# Designing a minibinder for Alistipes sigma-70

The target is RNA polymerase subunit sigma-70 from Alistipes, possibly a single domain of it.

Target sequence: MAPEDQLLLKAISEGNHLAFEKLYKEYFAKSYSFALYFTHSEELSKEVVAEVFLSFWKNRESLCKVKSIDSYLYVSIRNQALSMLRKKSCIRQEPIELFTLHIAAEGDDPEDKVLHEELESLVEKAFGQLPERCRMIYYLIKEERKSYREVADLLGISERTINSQMTIAKRKLTAILRDYFSSGRTPSKK

Starting binder: SDDELLPIDFVRLFRRLIFLLQELIDENKKEEDEDDDDDDEEDKEESKRLKKNMKEFLKAVIRFLKKMVKIFGLDPEVVKELEKELKEAMKMI

Co-folded model of the target and the binder:
Amino acid sequence: MAPEDQLLLKAISEGNHLAFEKLYKEYFAKSYSFALYFTHSEELSKEVVAEVFLSFWKNRESLCKVKSIDSYLYVSIRNQALSMLRKKSCIRQEPIELFTLHIAAEGDDPEDKVLHEELESLVEKAFGQLPERCRMIYYLIKEERKSYREVADLLGISERTINSQMTIAKRKLTAILRDYFSSGRTPSKK
Amino acid sequence: SDDELLPIDFVRLFRRLIFLLQELIDENKKEEDEDDDDDDEEDKEESKRLKKNMKEFLKAVIRFLKKMVKIFGLDPEVVKELEKELKEAMKMI
């Protein structure tokens, strides 16, 4: 952690509101992006970030033990987002139907609707069965375009641990896809 | 209206799909290189069926991607990248 960040955390732990505001401004966009990954909702993401930063300020006297602001915020955002999703509802069973409605409004071709539903179902099944840590690593590497080193620093784990998790993920994903394609599931032809 | 899918959501779907297919393709090639003389006929037929189903699936996905470009106005450079990756994955099967 950079010396400037350590000085910032020390000032916050002593009750400095300006230091806290600086941290908030510096980390808000990244925190919001993390929250959006879990919630898929701008409104809920704003709530998650607000609660996380409120809690960060409330527990500010413990900040001297923080080794990385990124890691602390990441863990806090993940936990808060999952907590709020569990409290809000079981809406996870409905995303495919929303996709279908949007496709039906434009496409005349029923094959496009069936293919879209099949693609979403396959992706959701595959990634939904991964351990949450593996999904997170995929997101950071493939969607946020971070290096293994950056992800290791962010999550507070070794690059060796990242490689081990990716090996486990590859085996699980391969098994799911092999089962899918071996069962004869292909998009219907015209 | 807030429930409509955004173009970025389609890009995410295709990128996740490409990742899944690449992992399966890479694993299948590793198995073929390691099991060169003890394969029985049933395993060889299952592997051929798997490859056939994957190729048919990829062809449908590429057609779907091209249609989605017109419907949702996806970024042309992102679409070219996705289409290139899908076609390369199909060659590797």

Every structure and outcome here is a model's prediction, and none has been tested in the laboratory.

## Round 1: L20Q

What happens when the binder's first helix takes the change L20Q? Predicted binding is reduced. L20 sits among the target's V123, A126, F127, L173 and L177, and with glutamine there the model finds no reliable placement for the binder. A polar amide probably pays to shed its water in this oily pocket and gets little back. The starting design remains the current lead.

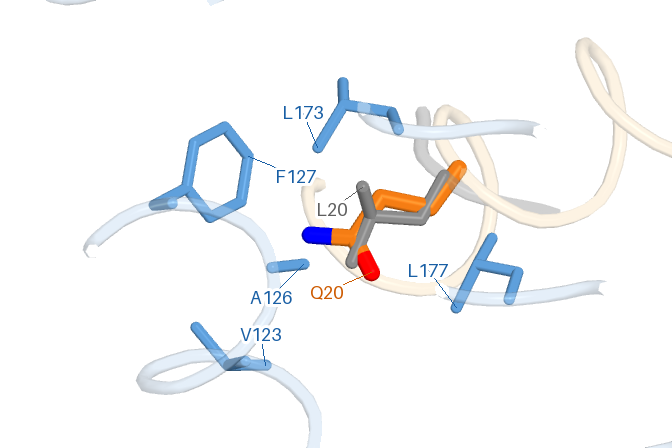
L20Q beside target V123, A126, F127, L173 and L177, with the old side chain gray, the new one orange and target residues blue. Throughout, dashed lines are the polar contacts of just the one model drawn; the description keeps to bonds found in a majority of the models.

## Round 2: F10Y + N53T

How does F10Y + N53T fare, with a change in each of the first two helices? Predicted binding is essentially unchanged, so neither is kept. Binder position 10 stays against target H116 and trades I103 for F99. T53 still touches target F181 and T186 but lacks asparagine's hydrogen bond to the F181 backbone. That bond may be dispensable, though the two changes could offset each other.

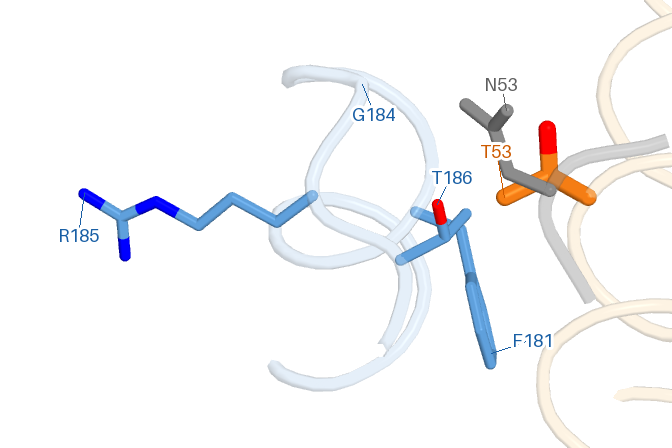
N53T with target F181, G184, R185 and T186.

## Round 3: R12H + L24D

What about R12H + L24D, both in the first helix? The pair reduces predicted binding and leaves the binder's position uncertain. Binder R12 had a salt bridge to target E143, while L24 lay against L177, R178 and F181. Histidine is mostly uncharged, and aspartate is poor at forming helices and costly to bury, so either could be responsible.

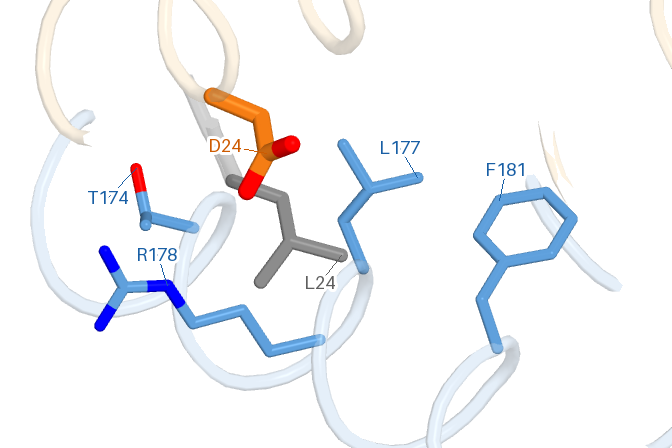
L24D near target T174, L177, R178 and F181.

## Round 4: E23F

Does it matter if E23F swaps an acid for an aromatic ring? Predicted binding stays about level. The ring keeps glutamate's contact with target K170 and reaches L173, but binder F19 loses its own contact with L173. The extra hydrophobic surface seems to bring no net gain, and E23 stays.

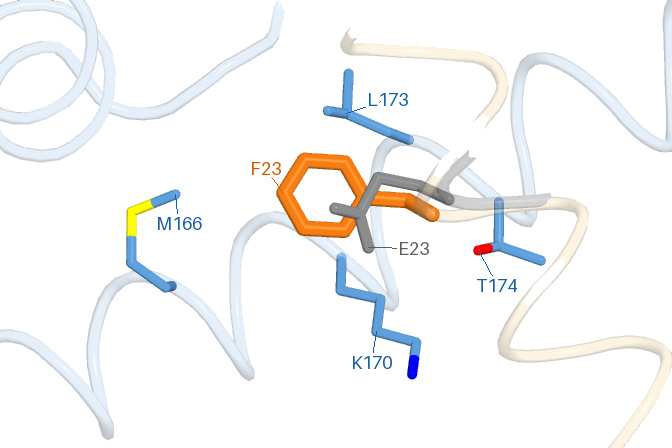
E23F among target M166, K170, L173 and T174.

## Round 5: L24Q

What does the neutral, polar change L24Q do? It improves predicted binding, and this design becomes the current lead. Leucine lay against target L177, R178 and F181, whereas glutamine only grazes T174, L177 and R178. Elsewhere, binder E23 gains a hydrogen bond to target Y138 and F19 meets E143, while N28 loses its hydrogen bond to R178. A looser fit here may let the rest of the helix settle more favorably.

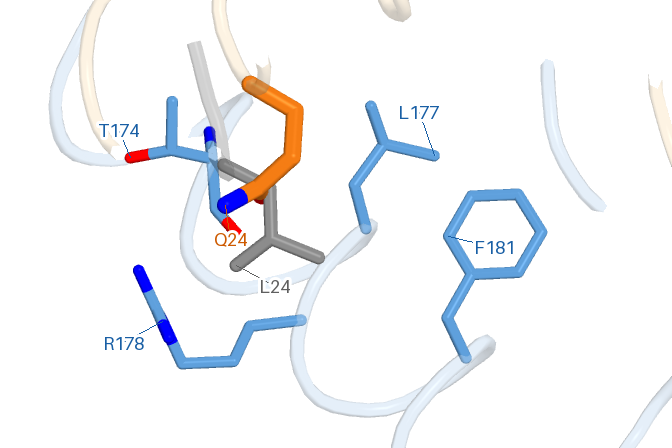
L24Q alongside target T174, L177, R178 and F181.

## Round 6: F10Y + R12L

How does the current lead respond to F10Y + R12L? Predicted binding improves, and both changes are carried forward. Binder position 10 moves from target H116 to F99. R12, by now only skimming target F38 and H40, becomes a leucine that lightly brushes L36 and E143.

The binder shifts, bringing its F14 onto target L119 and its F57 onto L115. This hydrophobic packing may explain the gain. Neither change earns separate credit, since round 2 tested F10Y with another partner and in another background.

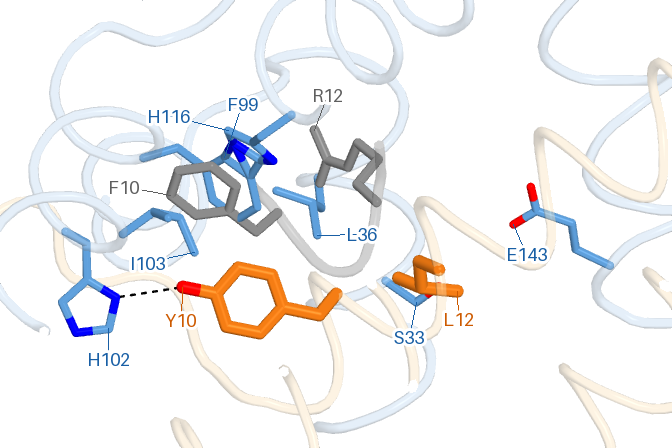
R12L and F10Y with target S33, L36, F99, H102, I103, H116 and E143.

## Round 7: F19N

Where does F19N take the design? Toward reduced predicted binding. The binder's phenylalanine spans target Y138, K142 and E143, but asparagine reaches only Y138. Even charged side chains have hydrocarbon stems, and a broad ring probably covers them better than a short amide can. F19 is retained.

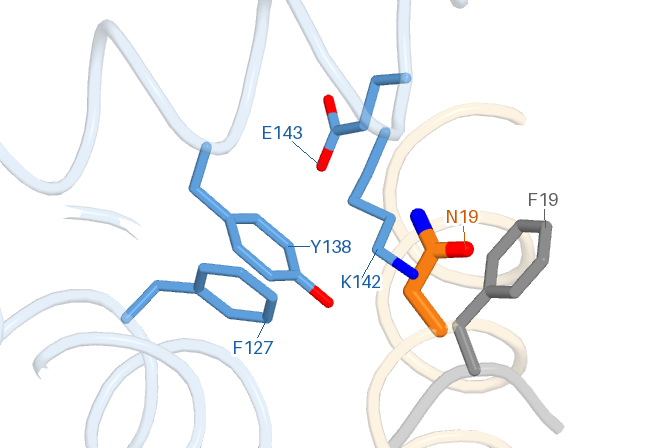
F19N facing target F127, Y138, K142 and E143.

## Round 8: L50Q

What follows from the same leucine-to-glutamine swap in the second helix, L50Q? Predicted binding is sharply reduced, and the model cannot settle on a docked arrangement. Binder L50 rests against target R178 and F181, and this spot appears to need its nonpolar cover. A swap that helps at position 24 thus fails to transfer, even along the same target helix.

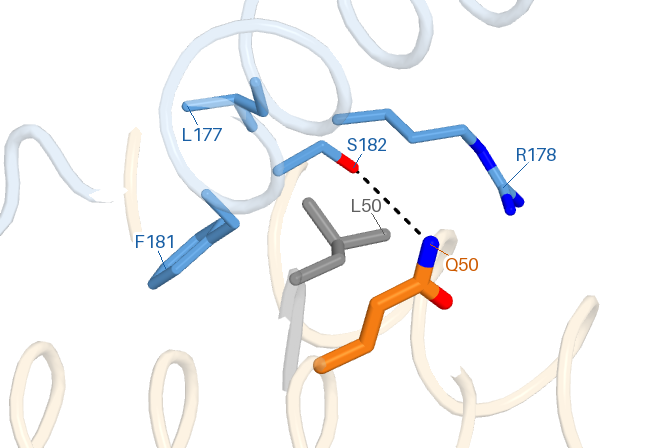
L50Q next to target L177, R178, F181 and S182.

## Round 9: L5R + K67N

What comes of adding one positive charge and removing another with L5R + K67N? The result is a large reduction in predicted binding. In the binder's opening loop, position 5 leaves target F99 for E42 and H102, hydrogen bonding to the latter. In the second helix, K67's salt bridge to target D112 becomes a neutral hydrogen bond.

The F14 and F57 contacts gained in round 6 also vanish. The new hydrogen bonds seem poor compensation, but the blame cannot be assigned to one change.

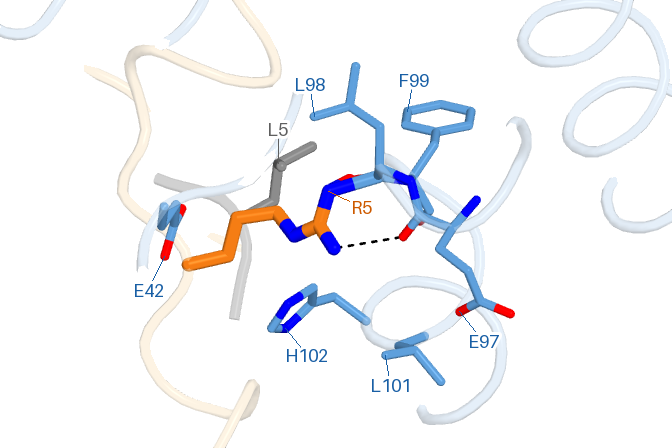
L5R near target E42, E97, L98, F99, L101 and H102.

## Round 10: Q24L

What if Q24L restores the original leucine? Predicted binding is reduced, so glutamine stays. Q24 contacts target L177, and leucine adds R178 and F181. Yet the binder shifts: its F14 leaves target L119, and its F57 and A60 leave L115. Closer packing at one site apparently costs more elsewhere.

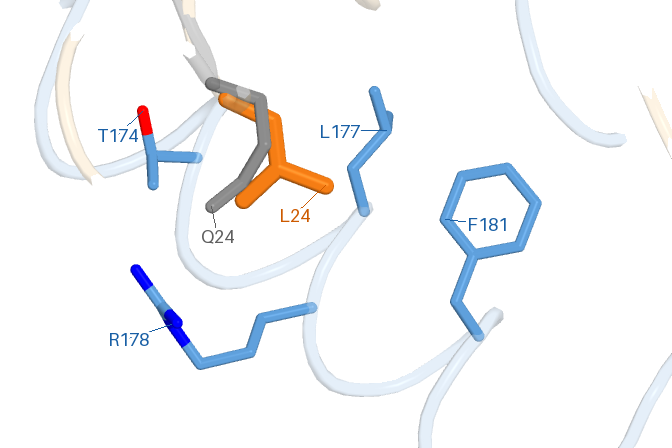
Q24L with target T174, L177, R178 and F181.

## Round 11: L21M

How much difference does the conservative change L21M make? Enough to improve predicted binding and give a new current lead. Binder L21 hardly reaches target L177, whereas methionine lies against both L177 and F181. Its longer, flexible chain plausibly fills a gap while staying nonpolar. As the binder adjusts, its F57 also meets target L122 and its L6 meets R86.

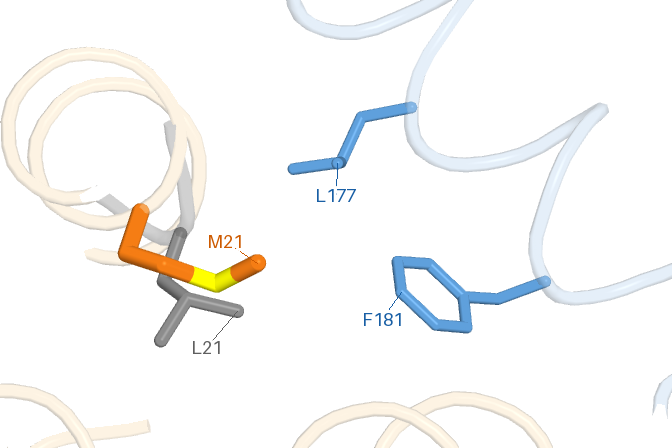
L21M beside target L177 and F181.

## Round 12: I8Y + E56V

What is the effect of I8Y + E56V? Predicted binding is greatly reduced, and the pair is dropped. Neither isoleucine nor tyrosine at binder position 8 holds a lasting contact with the target. At position 56, valine gives up glutamate's contact with target P187, and the binder moves. Valine's weaker preference for helices might contribute, but the contacts say little about why the loss is so large.

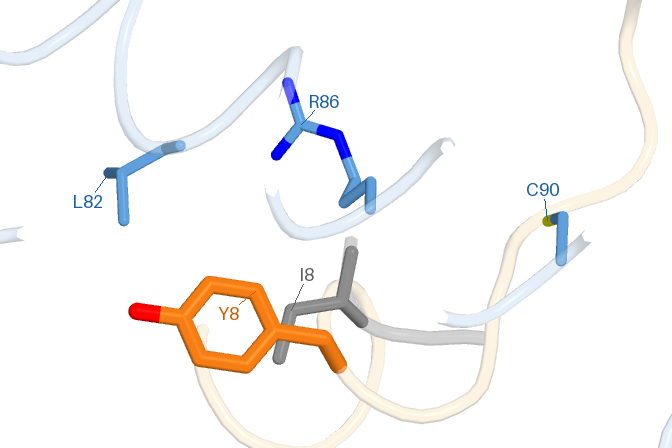
I8Y with target L82, R86 and C90.

## Round 13: D2A + V69N

Do D2A + V69N matter, when neither binder position consistently touches the target? They do: predicted binding is much reduced. The new side chains form no steady contacts either, but the binder repositions and its K67 loses a salt bridge to target D109. Asparagine might unsettle the binder's second helix, though that is a guess and the two changes are not tested apart.

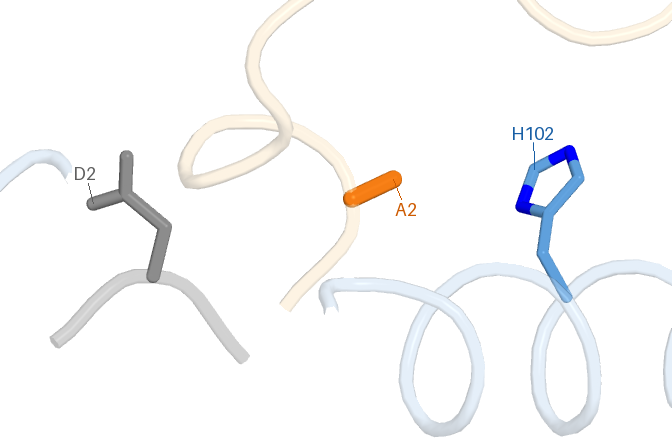
D2A near target H102, with the old binder overlaid on the new pose.

## Round 14: Q24L

What does Q24L do now that M21 is present? It reduces predicted binding, this time by a wide margin. Leucine again extends the contact from target L177 to R178 and F181, and again the binder shifts. Binder N28 recovers its hydrogen bond to target R178, but E23 loses its bond to Y138, reversing the trade of round 5. Glutamine seems to allow the better overall seating.

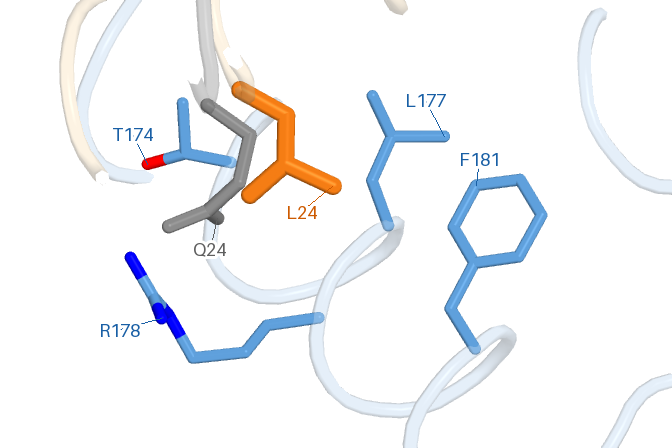
Q24L in the M21 background, with target T174, L177, R178 and F181.

## Round 15: E23D + N53K

Where does E23D + N53K leave the design? With reduced predicted binding, so neither change is adopted. Binder D23 keeps the hydrogen bond to target Y138 and the salt bridge to K142, while K53 keeps the hydrogen bond to the F181 backbone. The binder moves, perhaps to accommodate the altered side-chain lengths, but these preserved contacts do not explain the decline.

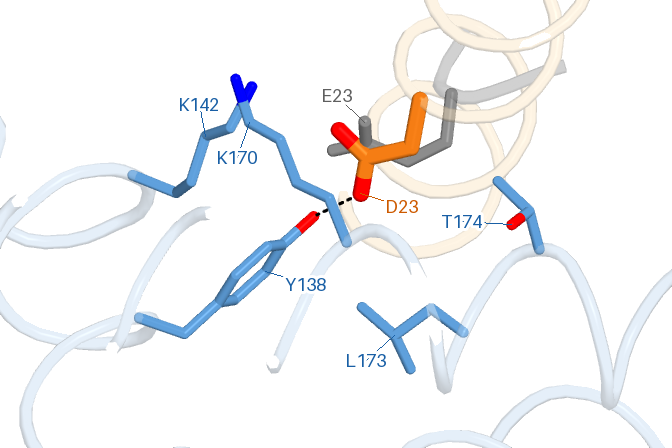
E23D among target Y138, K142, K170, L173 and T174.

## Round 16: D43E

What does lengthening an acid in the second helix, D43E, bring? No appreciable change in predicted binding. Neither side chain at this binder position engages the target steadily, and the charge is the same. A few contacts come and go elsewhere, and the current lead stands.

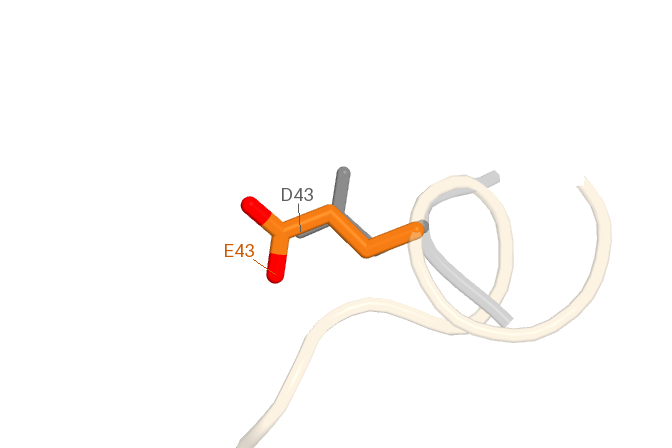
D43E with the old binder overlaid on the new pose and no target residue close enough to draw.

## Round 17: N28V

How does N28V play out, further along the first helix? Predicted binding is steeply reduced. Both asparagine and valine merely brush target R178, so the local contact explains little. The binder shifts, however, losing its F14 contact with target L119, its F19 contact with E143 and its E23 hydrogen bond to Y138. The cost probably lies in that wider rearrangement.

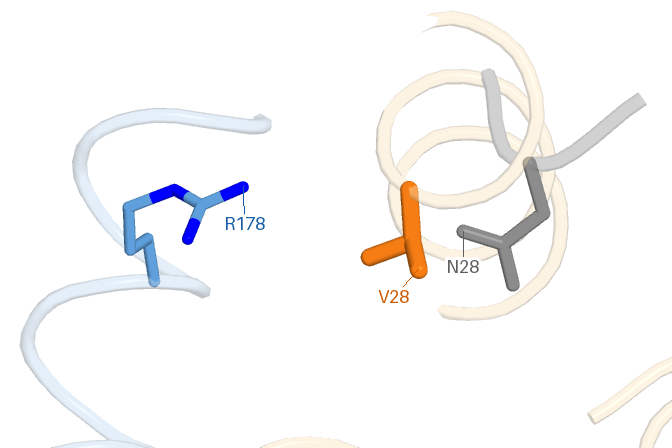
N28V next to target R178.

## Round 18: A60I

What happens when A60I puts a larger hydrophobic side chain in the second helix? There is a marked reduction in predicted binding. Isoleucine keeps alanine's contact with target L115 and adds P187. But the binder is displaced, with its F57 leaving target L115, its F14 leaving L119 and its M54 leaving L177. The added bulk may act as a wedge, and A60 stays.

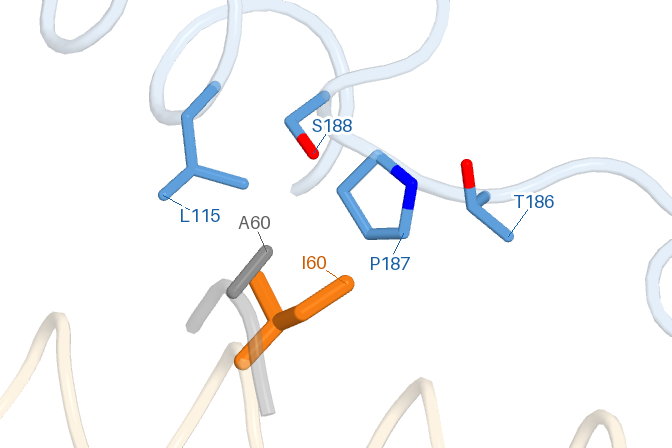
A60I beside target L115, T186, P187 and S188.

## What this target wants from a binder

The best design comes from round 11 and carries F10Y + R12L + L21M + L24Q. Its predicted binding is greatly improved over the start, and its interface is modelled with confidence.

Final binder: SDDELLPIDYVLLFRRLIFLMQEQIDENKKEEDEDDDDDDEEDKEESKRLKKNMKEFLKAVIRFLKKMVKIFGLDPEVVKELEKELKEAMKMI

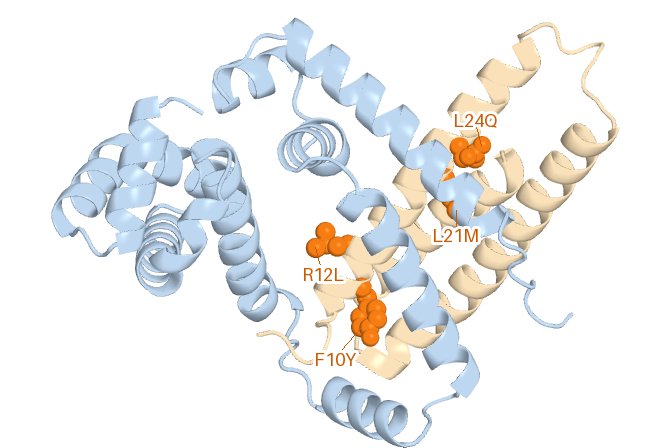
The whole final complex, with the target pale blue, the binder pale orange and side chains that differ from the start as orange spheres.

The predictions favor a hydrophobic core spread over two binder helices. Binder L20 fills the pocket at target A126, F127 and L173, while M21, L50 and M54 gather around target F181. Single changes support leucine at 20 and 50 and the longer methionine at 21. Binder L13, F14, L17, F57 and F64 cover the target stretch from L115 to V123, although these positions are never varied.

Around that core, the predictions favor an aromatic ring at binder position 19, glutamine over leucine at 24, asparagine over valine at 28 and a small alanine at 60. Y10 and L12 are supported only as a pair. The modelled rim has complementary charges, with binder D9, R16, E23 and E31 meeting target R86, E143, K142 and R178 respectively, and binder K67 meeting D109 and D112. None of these salt bridges is shown to be essential.

The predictions argue against polar amides at binder positions 19, 20 and 50, and against adding hydrophobic contact at 24 or 60, where a local gain comes with losses elsewhere. They favor side chains that let both helices sit against the target together.